The target was the biotin carboxyl carrier protein of acetyl-CoA carboxylase from Thermobifida fusca, possibly a single domain of it. The site spanned several strands and their neighbouring loops, and the binder was an antibody Fv.

Target sequence: MPATRVITSPVSGHFYRRPKPDAPPFVEEGQRVEAGQTIGMVEAAKQFTEVKSVSSGTLAEFAVHDRQKLAEGDTIARIAEP

Starting design: VH: QVQLQESGPGLVKPSETLSLTCTVSGGYGSISFFNWGWIRQPPGKGLEWIGSIYQGGKTLYNPSLKSRVTISVDTSKNQFSLKMNSMTAADTAVYYCARLSEMNSPFVPGTPYYYFKYWGQGTLVTVSS VL: QSALTQPPSVSGAPGQRVAISCTGSSANIGAGNPVHWYQQLPRTAPKLLIYGGEYRASGVPDRFSGSQSGTSASLVITGLQPEDEADYFCQSKESSTNGQVFGTGTKVTVL

Predicted structure:
Amino acid sequence: MPATRVITSPVSGHFYRRPKPDAPPFVEEGQRVEAGQTIGMVEAAKQFTEVKSVSSGTLAEFAVHDRQKLAEGDTIARIAEP
Amino acid sequence: QVQLQESGPGLVKPSETLSLTCTVSGGYGSISFFNWGWIRQPPGKGLEWIGSIYQGGKTLYNPSLKSRVTISVDTSKNQFSLKMNSMTAADTAVYYCARLSEMNSPFVPGTPYYYFKYWGQGTLVTVSS
Amino acid sequence: QSALTQPPSVSGAPGQRVAISCTGSSANIGAGNPVHWYQQLPRTAPKLLIYGGEYRASGVPDRFSGSQSGTSASLVITGLQPEDEADYFCQSKESSTNGQVFGTGTKVTVL
């Protein structure tokens, strides 16, 4: 069965698409990602946790907007596996 | 990029069934990974949601049309379809297919919301004798 | 199924600000359902402008902004340009059916 892997937030906090405000995003929708590749960060209590893809494939959609508040377990992105 | 193209007859007789197909190209992964919808627009008028089919096969239809509408997916052809029975002159419209994007709501936790991110060009369907 | 209410038309001169209202009820916008906005140029398909109440779609200039409060939403265009002459539709979810509902549409005329 074809499957989309869901990447979820490891903590509650604020999601960031970029490592810094003026830097390019870690990845754009439609780009290929490898397992372990950083696709974003979540900030909680001034600590940043990298969000990594759990699989290789194409980043099909982000389910959260840059700087959006999210809860632990919320979907961040969907990865379409080949 | 994701591209959608409607196909089907431009003319349908009253009481007959409309059958439209949307062919999806340029996307990644199976068409069944995403959510799809049909919207129509009578000439010179506004947009009306017809229905959607969601990941997993669940469908949801506009209550005013529900009794005569069926939306389905054919993953082997990368297509999804609209069937609408009992057409009348009031059903004359441009018909659009579209992909719905699913997002987490920042306002209502645990509740997704949907918007139409990619649209086909539309196809005019005229219902006439 | 009730539509969201928009003014039939608004107009402005180049460089001016126009605002388009989208009025719903406690069963749609007022239930916390985000409002999305679409631009439709003559004889073309609609194009997403704003989603999730306030976020601009890729490639949309920052002179387009969206907001919502209570049972209503607003699309604001600042620095109005001739190419902004189009129809604009809002969209949200109807909570009783979980279905999608569009606004009645607004024609923007650039004078």

Binder residues carry H: for the heavy chain or L: for the light, and target residues have no prefix. Numbering is sequential along each chain, with no antibody scheme applied. Every structure and binding outcome here was predicted by computer, not measured. Each round modified the best design so far, called the incumbent.

## Round 1: H:Glu102 to Asp

H:Glu102, in CDR-H3, formed a salt bridge with Arg78. Shortening it to Asp produced looser predicted binding than the incumbent's. The bridge survived, but the carboxylate now lay near Glu61, and repulsion between the two acids probably outweighed contacts gained elsewhere.

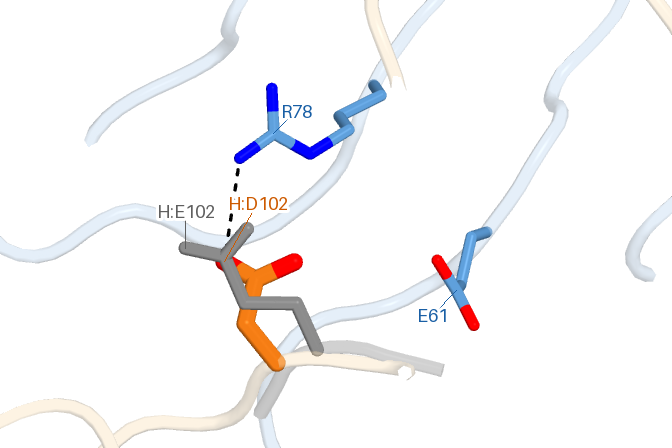
H:Glu102 to Asp, with the old side chain gray, the new one orange and the target's Glu61 and Arg78 blue. Only one of the repeated predictions is pictured each time, with dashes for its possible hydrogen bonds; the description keeps to bonds found in a majority of the models.

## Round 2: H:Arg99 to Tyr

H:Arg99, also in CDR-H3, made a salt bridge with Glu61. The Tyr variant was expected to bind about on par with the incumbent and was not kept. Tyrosine lay against Glu61 and hydrogen-bonded to it, while H:Lys117 gained a salt bridge there, which together may have compensated.

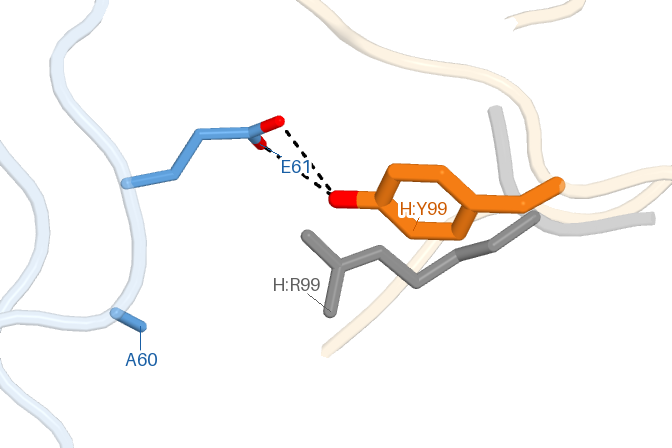
H:Arg99 to Tyr beside Ala60 and Glu61.

## Round 3: Substitutions in both chains

This round combined H:Ser30 to Asp, H:Phe34 to Pro, H:Pro106 to Phe and L:Tyr51 to Phe. In CDR-H1, H:Ser30 grazed Pro2 and H:Phe34 rested on Ala60. CDR-H3's H:Pro106 lay against Gln68, and the framework's L:Tyr51 hydrogen-bonded to His65.

Following these substitutions, the complex showed severely impaired predicted binding. The binder could not be placed reliably, and no single change could be blamed.

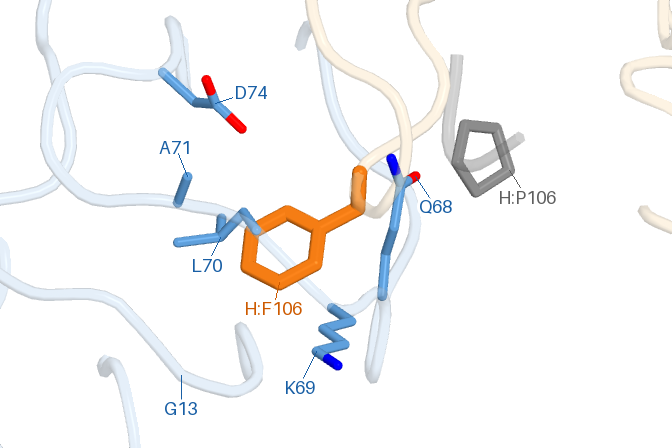
H:Pro106 to Phe, overlaid on the incumbent's pose near Gln68, Ala71 and Asp74.

## Round 4: H:Tyr28 to Phe

H:Tyr28, in CDR-H1, lay against Gly30 and Thr58. In the Phe variant, the binder's modelled hold was essentially unchanged, so the incumbent stayed. The ring kept those contacts and also reached Ala60, suggesting that the hydroxyl had contributed little.

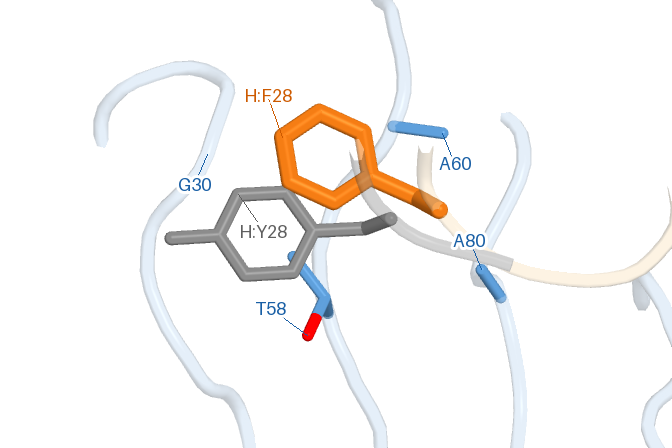
H:Tyr28 to Phe among Gly30, Thr58, Ala60 and Ala80.

## Round 5: L:Tyr55 to Asn

L:Tyr55, in CDR-L2, rested against His65. Replacing it with Asn produced far looser predicted binding. No dependable pose emerged, but a small polar amide was plausibly a poor substitute for a broad ring beside the histidine.

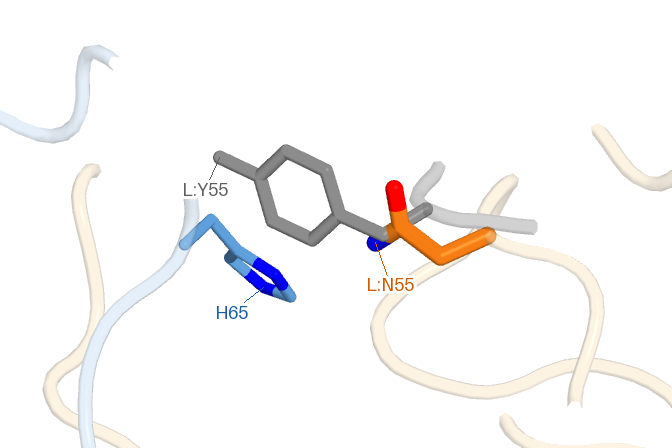
L:Tyr55 to Asn, shown with His65.

## Round 6: L:Tyr51 to Asp

The framework residue L:Tyr51 hydrogen-bonded to His65. The Asp variant was expected to bind more strongly, and it became the incumbent. Aspartate kept a hydrogen bond to His65, while H:Asn104 gained one to the Ala63 backbone and lost its packing against Val64. A compact carboxylate may have been a better partner for the imidazole, which can donate a hydrogen bond and sometimes carries a positive charge.

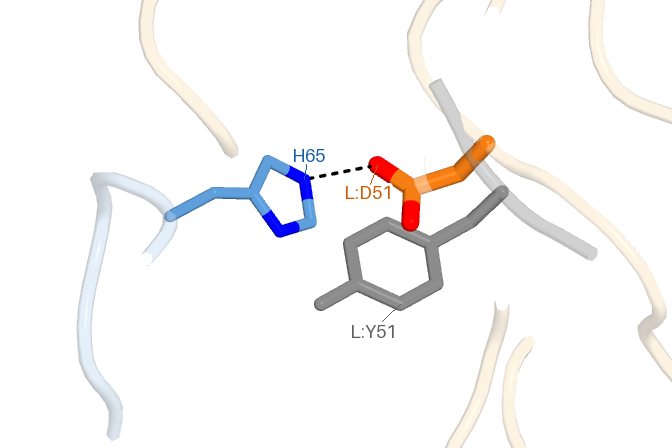
L:Tyr51 to Asp beside His65.

## Round 7: L:Tyr55 to Phe

L:Tyr55 still leaned on His65. Following its substitution with Phe, the complex showed about the same computed binding, and Tyr was retained. Phenylalanine preserved the contact. Read alongside the Asn result, this suggested that the ring mattered and the hydroxyl was dispensable.

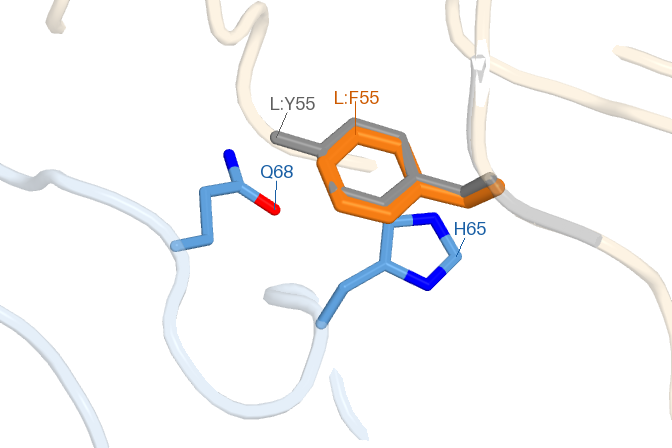
L:Tyr55 to Phe near His65 and Gln68.

## Round 8: L:Asp51 to Leu

L:Asp51 hydrogen-bonded to His65. In the Leu variant, the binder's predicted hold was weaker. Leucine touched His65 but could not hydrogen-bond to it, and H:Asn104 lost its recently gained bond to Ala63. Since Leu and Asp have similar branched shapes, polarity was the likely difference.

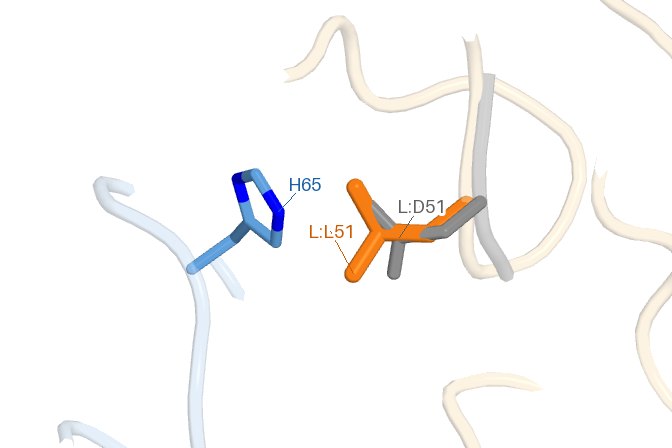
L:Asp51 to Leu next to His65.

## Round 9: Substitutions across three loops

This round combined H:Tyr28 to Leu, H:Asn104 to Val, H:Gly110 to Asn and L:Tyr55 to Phe. H:Tyr28 touched Thr58, and L:Tyr55 touched His65. In CDR-H3, H:Gly110 had no lasting contact, whereas H:Asn104 hydrogen-bonded through its side chain to the Ala63 and Thr75 backbones, and through its main chain to Ala63 and Gln68.

Together the substitutions produced tighter predicted binding, and all four were carried forward. H:Val104 kept the main-chain bonds and nestled against Val64, Asp74 and Thr75, while H:Asn110 formed hydrogen bonds with Asp74. H:Leu28 met Gly30 and Ala60, and L:Phe55 met His65 and Gln68. H:Glu102 lost its salt bridge to Arg78. The added packing and bonding around Asp74 offered a plausible explanation, though no substitution could be credited alone.

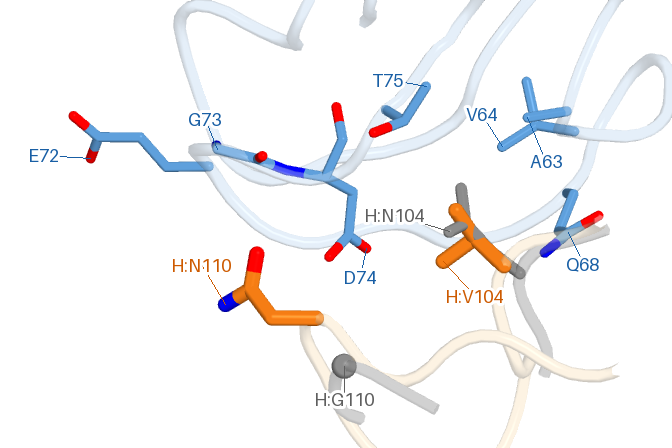
H:Asn104 to Val and H:Gly110 to Asn, with Ala63, Val64, Gln68, Asp74 and Thr75.

## Round 10: H:Ser105 to Tyr

H:Ser105, in CDR-H3, only brushed Gln68. The Tyr variant was expected to bind much more weakly than the incumbent. Tyrosine made similarly marginal contact, and H:Gln55 lost a hydrogen bond to Thr4. The local contacts did not explain so large a drop; perhaps the bulky ring disturbed the loop.

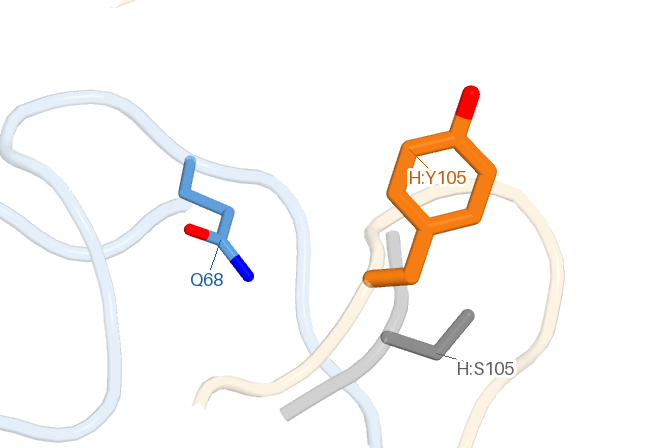
H:Ser105 to Tyr near Gln68.

## Round 11: H:Arg99 to Thr

H:Arg99 still formed its salt bridge with Glu61. Following substitution with Thr, the complex showed impaired binding in the model. Threonine made no consistent target contact, and gains elsewhere, including a restored bridge from H:Glu102 to Arg78, did not make up the loss. Unlike Arg or Tyr, it was probably too short to reach Glu61.

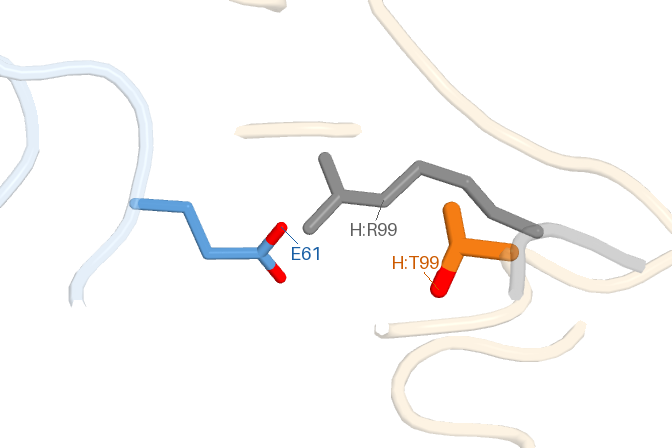
H:Arg99 to Thr, shown with Glu61.

## Round 12: Substitutions in loops and framework

This round combined H:Leu28 to Ser, H:Gln55 to Asp, H:Ser105 to Asp and L:Asp51 to Met. H:Leu28 lay against Gly30 and Ala60, and H:Ser105 skimmed Gln68. H:Gln55, in CDR-H2, hydrogen-bonded to Thr4, as L:Asp51 did to His65.

In this variant, the binder's computed hold was far weaker, and its placement was uncertain. Losing the polar partner of His65 and adding acids near an acidic site might both have contributed, but the effects could not be separated.

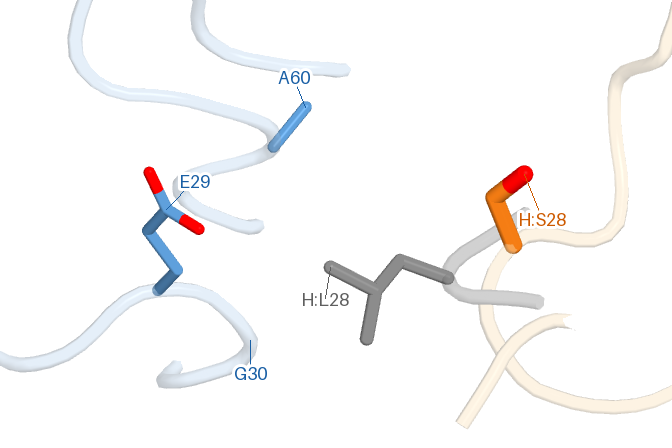
H:Leu28 to Ser, overlaid on the incumbent's pose near Glu29, Gly30 and Ala60.

## Round 13: H:Ser32 to Phe

H:Ser32, in CDR-H1, scarcely reached Pro2. Replacing it with Phe produced tighter predicted binding and a new incumbent. The ring settled against Pro2. Aromatic faces pair well with proline rings, so the gain probably came from covering nonpolar surface that serine had left open.

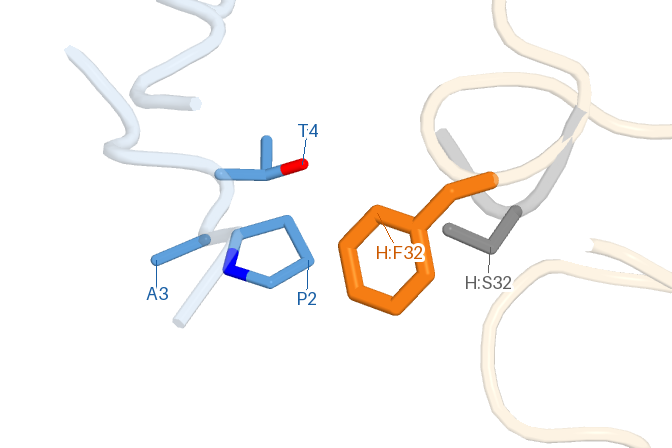
H:Ser32 to Phe beside Pro2, Ala3 and Thr4.

## Round 14: L:Asp51 to Tyr

L:Asp51 remained hydrogen-bonded to His65. The variant restoring the original Tyr was expected to bind far more weakly than the incumbent. This time tyrosine hardly engaged His65, while H:Phe33 lost contact with Glu81 and H:Pro109 with Ala71. The larger residue may have shifted the binder's seating on an interface that had changed since the start.

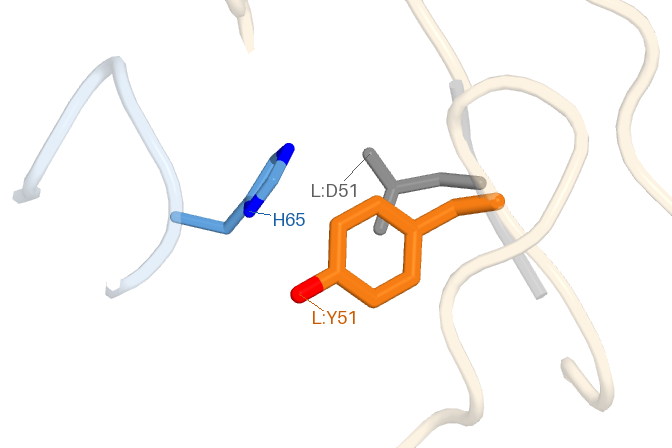
L:Asp51 to Tyr, shown with His65.

## Round 15: H:Leu28 to Gly

H:Leu28 now rested on Thr58 and Ala60. Following substitution with Gly, the complex showed roughly unchanged predicted binding, and Leu stayed. Glycine made no persistent contact, which implied that packing at this position added little.

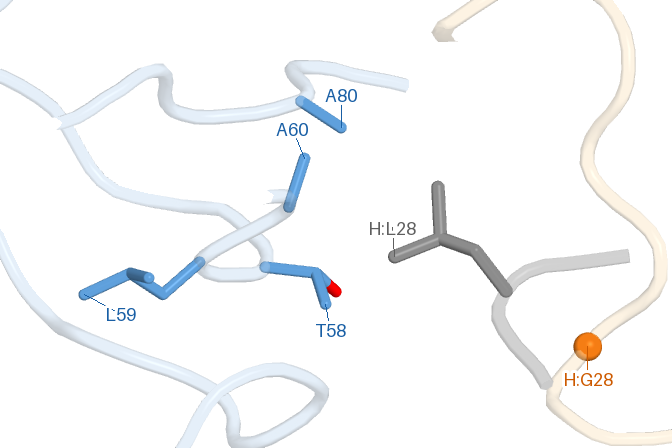
H:Leu28 to Gly near Thr58, Leu59, Ala60 and Ala80.

## Round 16: H:Lys117 to Tyr

H:Lys117, in CDR-H3, formed a salt bridge with Glu29. In the Tyr variant, the binder's modelled hold was much weaker. Tyrosine found no stable partner on the target, and H:Phe33 lost contact with Glu81. The charge pair had probably been an important anchor.

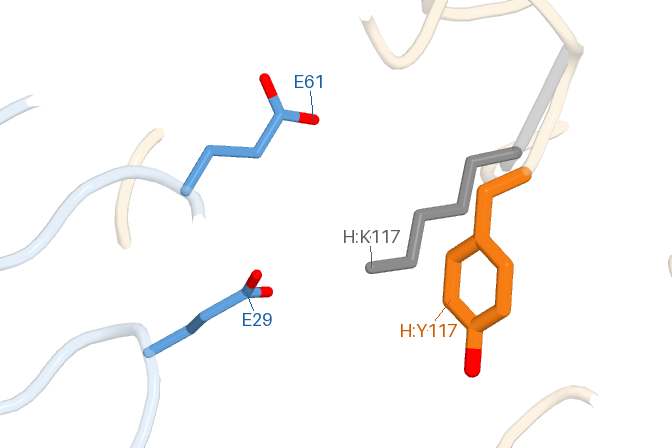
H:Lys117 to Tyr, shown with Glu29 and Glu61.

## The best design and what the target favored

The round 13 design was the best overall, with a confidently modelled interface and far better predicted binding than the start. It carried H:Tyr28 to Leu, H:Ser32 to Phe, H:Asn104 to Val, H:Gly110 to Asn, L:Tyr51 to Asp and L:Tyr55 to Phe.

Final design: VH: QVQLQESGPGLVKPSETLSLTCTVSGGLGSIFFFNWGWIRQPPGKGLEWIGSIYQGGKTLYNPSLKSRVTISVDTSKNQFSLKMNSMTAADTAVYYCARLSEMVSPFVPNTPYYYFKYWGQGTLVTVSS VL: QSALTQPPSVSGAPGQRVAISCTGSSANIGAGNPVHWYQQLPRTAPKLLIDGGEFRASGVPDRFSGSQSGTSASLVITGLQPEDEADYFCQSKESSTNGQVFGTGTKVTVL

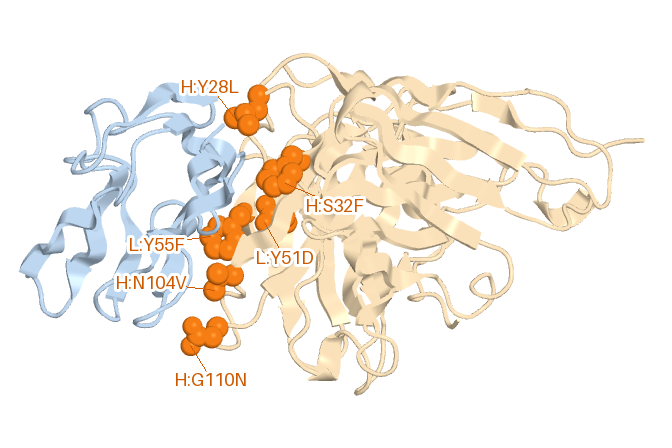
The final complex, with the target pale blue, the binder pale orange and side chains differing from the start as orange spheres.

The predictions favored long side chains that could pair with the target's acids: Lys at H:117 for Glu29, and Arg at H:99 for Glu61, where Tyr also served. At His65 they preferred a small acid at L:51 together with an aromatic ring at L:55. At Pro2 they rewarded Phe at H:32, beside the nonpolar contacts of H:Phe33 and H:Phe34.

CDR-H3 also supplied H:Met103 against Ala63 through His65, main-chain bonds and packing from H:Val104, and a bond from H:Asn110 to Asp74, though none of these was tested alone. H:28 appeared tolerant, even of losing its side chain.

The predictions argued against Asp at H:102 close to Glu61, a short residue at H:99, a bulky ring at H:105, Leu or Tyr at L:51, and removal of either the ring at L:55 or the positive charge at H:117.